The target is a bulb-type lectin domain-containing protein from Flavobacteriaceae.

Target sequence: MECVEINPAGNFDSWESTKLWELQKKPISDSLGQKLLFENGNVRVWEVVLLPNERLPFRKSNADCCWISMTRGLAISRANNGKITLIRLKKGDTTFWQSENDPTIFDLENIGEQLLLFHIMEFKSVGTESARFEGNHF

Starting nanobody, numbered sequentially along the chain: QVQLQESGGGLVQAGGSLRLSCAGSGRTSSFFLMAWFRQAPGKEREFVSSIILDDGSTVYRDSVKGRFTIARDNAANAVYLQMNSLKPEDTAVYYCAAAYKSTTLDYWGQGTQVTVSS

Here is the predicted structure of the unmutated complex.
Amino acid sequence: MECVEINPAGNFDSWESTKLWELQKKPISDSLGQKLLFENGNVRVWEVVLLPNERLPFRKSNADCCWISMTRGLAISRANNGKITLIRLKKGDTTFWQSENDPTIFDLENIGEQLLLFHIMEFKSVGTESARFEGNHF
Amino acid sequence: QVQLQESGGGLVQAGGSLRLSCAGSGRTSSFFLMAWFRQAPGKEREFVSSIILDDGSTVYRDSVKGRFTIARDNAANAVYLQMNSLKPEDTAVYYCAAAYKSTTLDYWGQGTQVTVSS
């Protein structure tokens, strides 16, 4: 996966006004993807399908997640801190996102000529801060 | 050493055309991406267009789609921005920039002034 920051954090003045208005005024989804493919007590698996010029509107990430690109392609992602990233994807590109205290709000737009298909594994929290991981560091 | 040099700016009437060029010296064949940005007086620098150099994939700011075309000429070690149907709001200093590998835009030119009169 190849990424280029084309707009730095904090620079909202350069944003196209329709995207800034959406971020500021429209309800923000908690669903990471468009379609829920699977769910159990530990995980949700989402699908995202974007035809050329289609866009996943702003949504927030409340949990650790793993994005897997099933296709090659080209995307732009805008984040609520003002950063805009150009992303080139290859089939199998895999990215882990660790959740933060303040959830990241982001969009994703297909700016290429090919269909984009992602699977997203969302990891449900176990709901306890006192749980210690028992694993080895290796 | 990598250097980027813009040219082709100038004064043009609204509805007119200009072609900007960015010539690179040094290891320009190893760039992942080259891009055009612009900055009007009193405003922050904004993205205009980019091209990925190995596959020719292009990106445009929405306000310039259909009017501006970015192209590469690998034989000349250059990228071009063809600007058609120019509007007064396109008036800015235009900067060429490049990313080596998939990182930040680390290389910037000096800029070329584009002025569109009404």

Every structure here, and every gain, loss or tie, is a computed estimate rather than a measurement.

The first candidate carries S57L in CDR2, where the serine only grazes target L74. It scores far below the starting design, which remains the template. No reliable binding pose emerges, so the cause is uncertain, but there may be too little room for leucine.

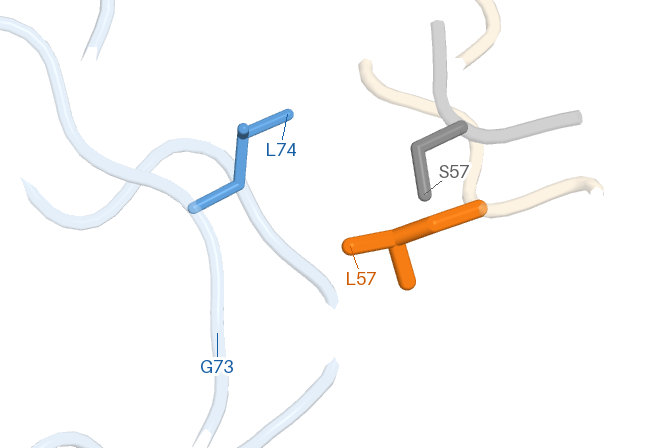
S57L near target G73 and L74, with the old side chain in gray, the new one in orange and target residues in blue. Each close-up shows one of several predicted models, with close polar atoms joined by dashes; some don't hold up in repeat predictions, and the text doesn't count them.

L105G removes a CDR3 side chain that rests against target V4. The candidate falls far below the template and cannot be placed on the target with confidence. Glycine offers no nonpolar side chain and loosens the backbone, and either effect could be responsible.

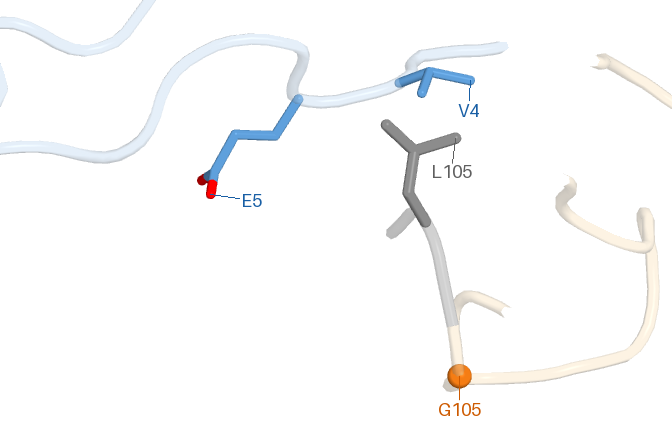
L105G, overlaid on the template's pose, with target V4 and E5.

I52V shortens a CDR2 residue that lies against target R88. This scores far below the template. The model finds no dependable pose; perhaps isoleucine's particular shape fits the nonpolar stem of the arginine in a way valine cannot match.

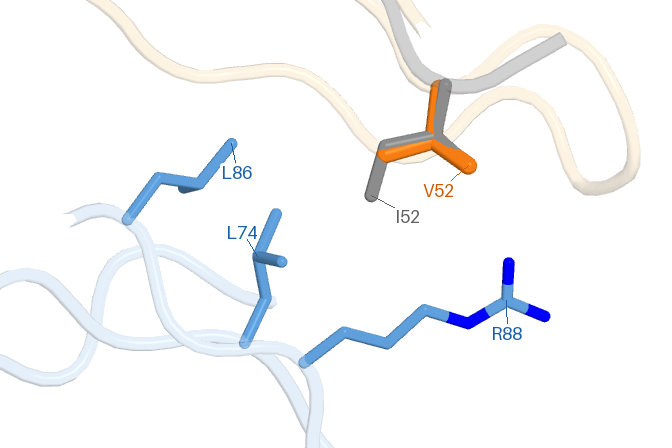
I52V with target L74, L86 and R88.

T103S takes a methyl group from a CDR3 threonine in faint contact with target C3 and V4. The candidate scores above the template and replaces it. The backbone of S103 now hydrogen bonds to the backbone of target C3. Binder K101 takes over from S102 in packing against target E2 and forms a salt bridge with it, though it also approaches the like charge of target R88. Losing the branch probably lets the loop settle against this target strand.

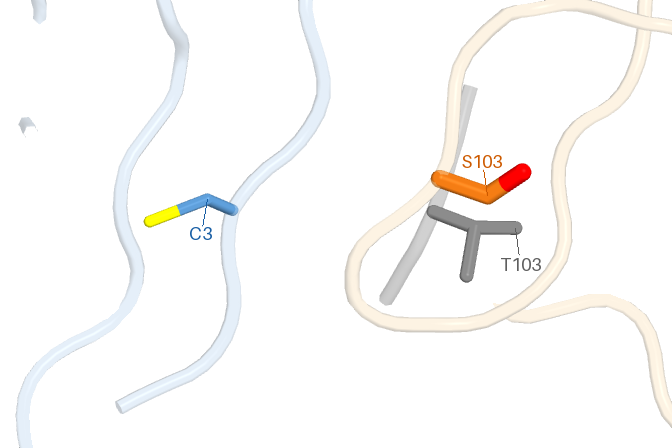
T103S with target C3.

On the new template, D54W puts tryptophan in place of a CDR2 aspartate that forms a salt bridge with target R88. It scores far below, with no trustworthy pose. Lost charge, added bulk or both could account for this.

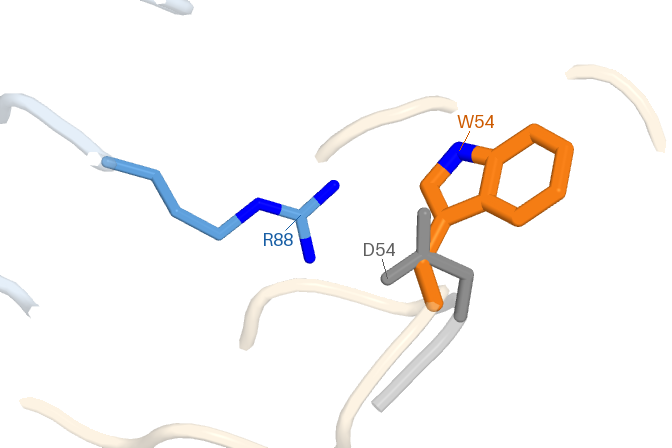
D54W, overlaid on the template's pose, with target R88.

D54S exchanges the same partner of target R88 for a small polar residue. This candidate also lands far below the template, its placement unresolved. Since serine adds no bulk, the missing negative charge is the likelier common cause.

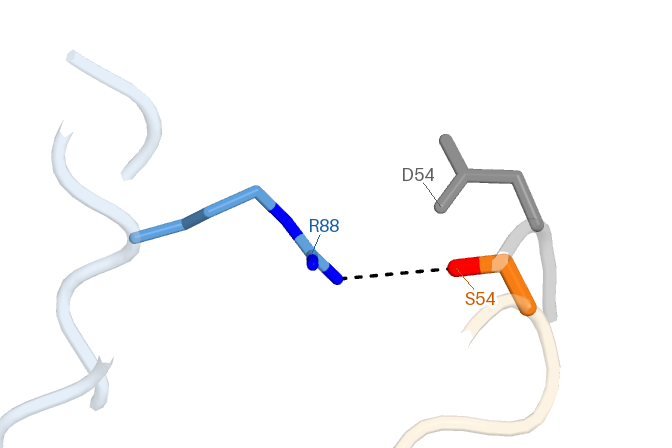
D54S with target R88.

In CDR1, F32Q replaces a ring that packs against target E2, V4 and R88. The result is far below the template, and no convincing complex is predicted. Glutamine can hydrogen bond, but it lacks the broad nonpolar face that seems to suit the valine and the carbon stems of the charged residues.

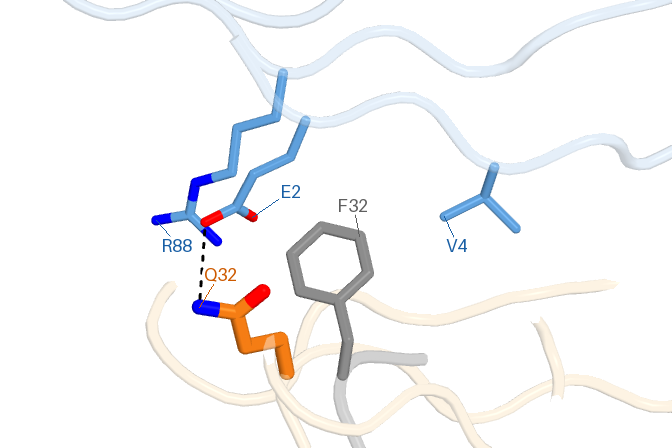
F32Q with target E2, V4 and R88.

S57W returns to the binder serine at the edge of target L74. The candidate scores far below the template and has no reliable pose. Leucine and tryptophan together suggest that this position needs to stay small or polar, although the serine's slight contact does not show why.

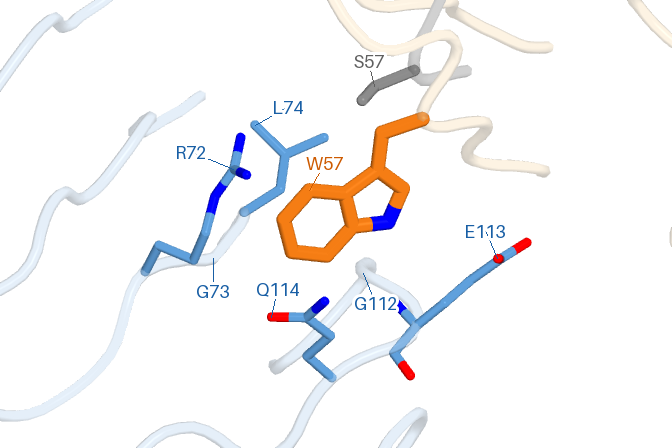
S57W with target R72, G73, L74, G112, E113 and Q114.

L105V puts a shorter, beta-branched side chain where leucine meets target V4. It scores above the template and is carried forward alongside T103S. V105 only brushes target E5, and binder K101 no longer sits close to the like charge of target R88. Relief of that repulsion may help. Given the result with glycine, valine plausibly keeps enough bulk and stiffness to support the loop even without packing against target V4.

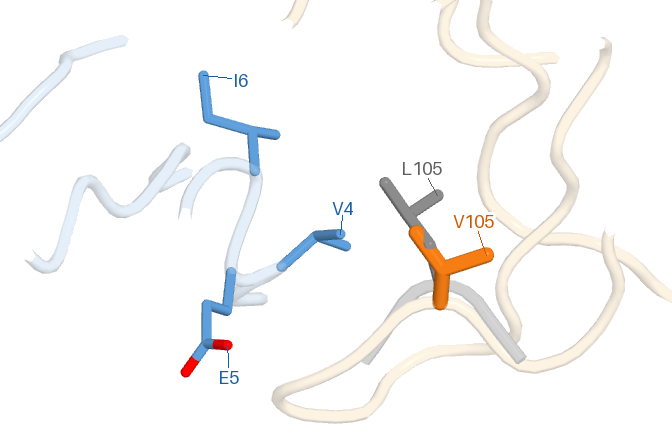
L105V with target V4, E5 and I6.

L33I moves the branch point of a CDR1 side chain that, in the current template, lightly touches target V4 and L86. The candidate scores below the template. I33 actually packs more closely against target V4, so the contacts do not explain the decline.

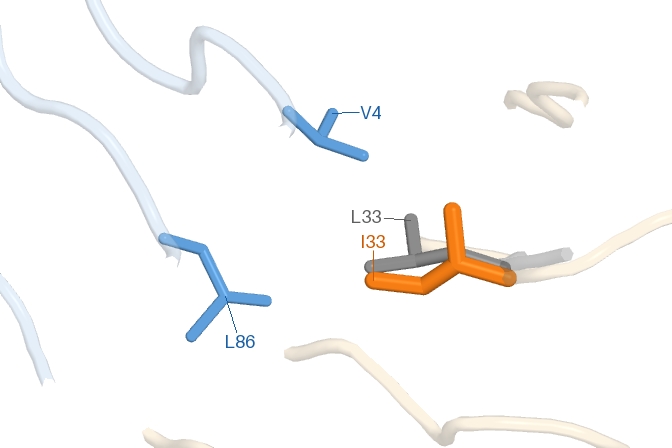
L33I with target V4 and L86.

L33R brings a long, charged side chain to the same spot beside target V4 and L86. This one drops far below the template, leaving the pose uncertain. Arginine is probably a poor match for these nonpolar neighbours, which offer nothing to balance its charge.

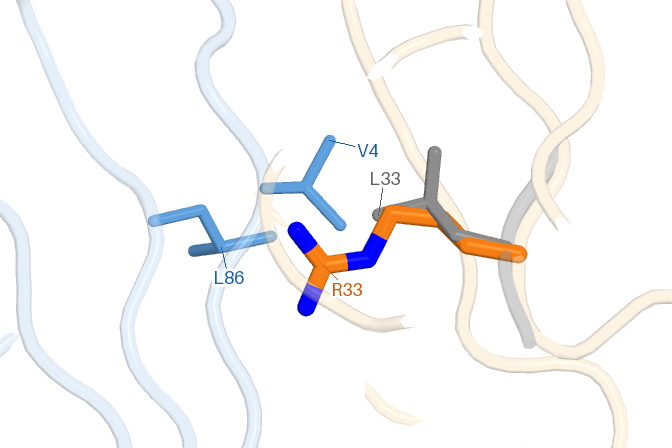
L33R, overlaid on the template's pose, with target V4 and L86.

D55I replaces the other CDR2 aspartate that forms a salt bridge with target R88. It scores far below the template, and the model cannot settle on a complex. As at binder position 54, the likely cost is the loss of a carboxylate facing the arginine.

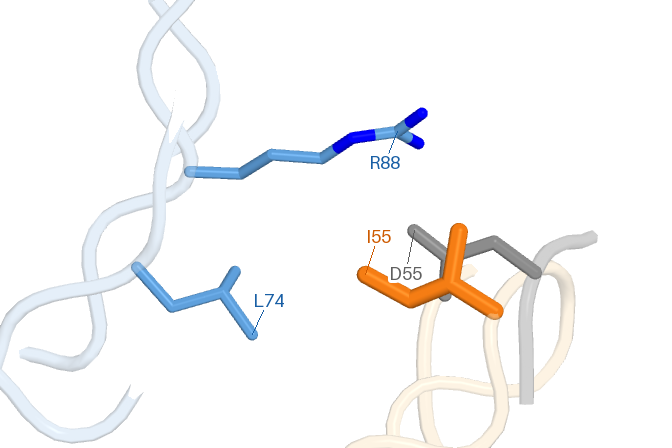
D55I with target L74 and R88.

F32H+I52W changes both the ring lying across target E2, V4 and R88 and the isoleucine beside that arginine. The pair scores far below the template. H32 hydrogen bonds to target E2 and R88 and still packs against E2, but leaves V4, while W52 keeps contact with R88. Binder F47 and S57 gain packing against target L86 and L74, respectively. Meanwhile, binder A99 loses its packing against target V4, and binder K101 loses its salt bridge to target E2. The new contacts may not repay these losses, but neither substitution can be blamed alone.

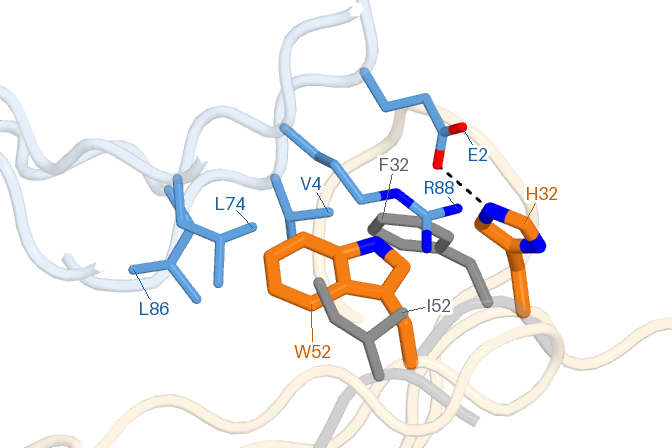
F32H+I52W with target E2, V4, L74, L86 and R88.

K101V+S102N alters neighbours in CDR3: the lysine packs against target E2 and pairs with its charge, while the serine skims target C3, V4 and E5. Scoring above the template, this candidate takes its place. V101 keeps the packing against E2 without the salt bridge, and N102 hydrogen bonds to the backbone of target C3 through both its own backbone and its side chain. Binder L33 now packs against target V4, and framework E44 trades a like-charge approach to target D13 for a backbone hydrogen bond. Closer pairing with the target strand plausibly outweighs the lost salt bridge, though the effects of the two substitutions cannot be separated.

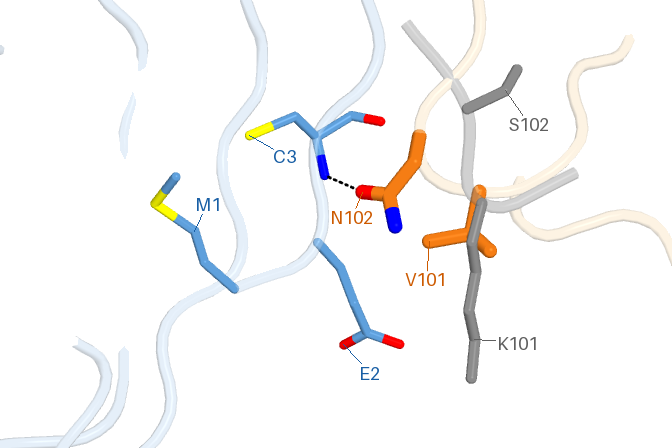
K101V+S102N with target M1, E2 and C3.

S103N enlarges a binder residue whose backbone, in this template, hydrogen bonds to the backbone of target E5. The candidate scores about level with the template, so serine stays. N103 makes the same bond, consistent with a main-chain contact that either side chain can accommodate.

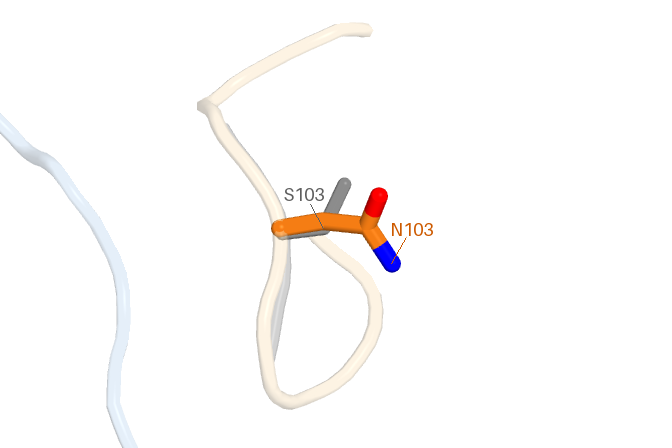
S103N, with no target residue near enough to be drawn.

D54Y+N102M replaces both an aspartate paired with target R88 and the asparagine bonded to the backbone of target C3. The combination scores far below the template and yields no credible pose. The earlier substitutions at binder position 54 suggest that losing the aspartate could be enough, which leaves the effect of methionine unknown.

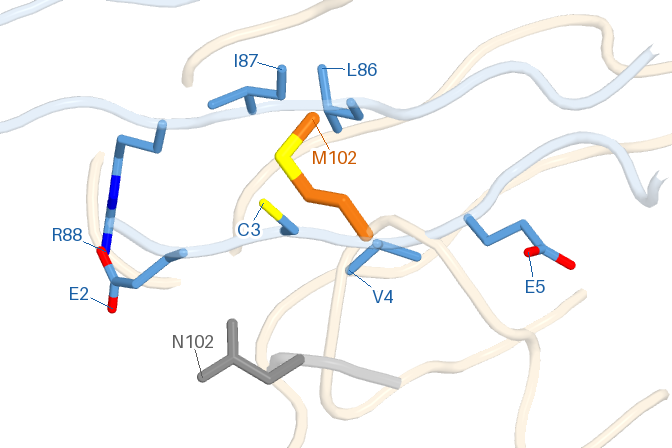
N102M, overlaid on the template's pose, with target E2, C3, V4, E5, L86, I87 and R88.

The best design overall carries K101V+S102N+T103S+L105V, all in CDR3. It scores far above the starting nanobody, and its interface is predicted with confidence.

Final sequence: QVQLQESGGGLVQAGGSLRLSCAGSGRTSSFFLMAWFRQAPGKEREFVSSIILDDGSTVYRDSVKGRFTIARDNAANAVYLQMNSLKPEDTAVYYCAAAYVNSTVDYWGQGTQVTVSS

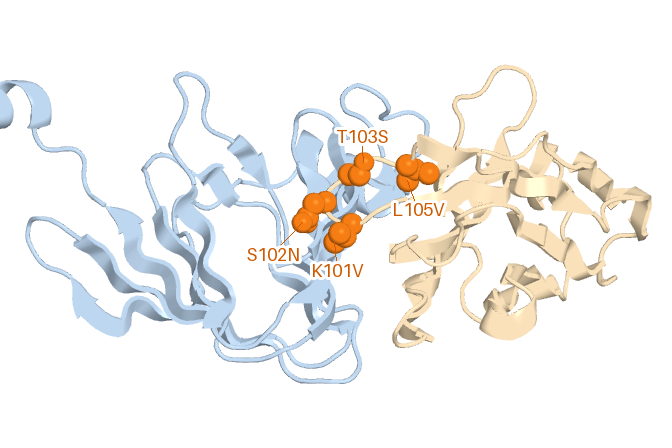
The whole final complex, with the target in pale blue, the binder in pale orange and the side chains that differ from the start as orange spheres.

The predictions favor a binder that surrounds target R88 with both charge and nonpolar surface. Binder D54 and D55 supply the carboxylates, I52 packs alongside, and the ring of F32 reaches from that arginine to target E2 and V4. Leucine is preferred at binder position 33, beside target V4, and a small serine at 57.

In CDR3, they favor a loop that pairs its backbone with the target strand from E2 to E5. The preferred combination has valine at 101 together with asparagine at 102, serine or asparagine at 103, and a compact valine at 105. The framework also contributes in the model, although no candidate tests it: binder F37 and F47 cover target I6, binder E44 to E46 meet target N11, D13 and S14, and binder R61 and D62 reach target S14, E16 and K19.

The predictions disfavor removing either CDR2 aspartate, shortening I52, making F32 polar, placing isoleucine or arginine at 33, putting a large hydrophobic residue at 57, and reducing 105 to glycine.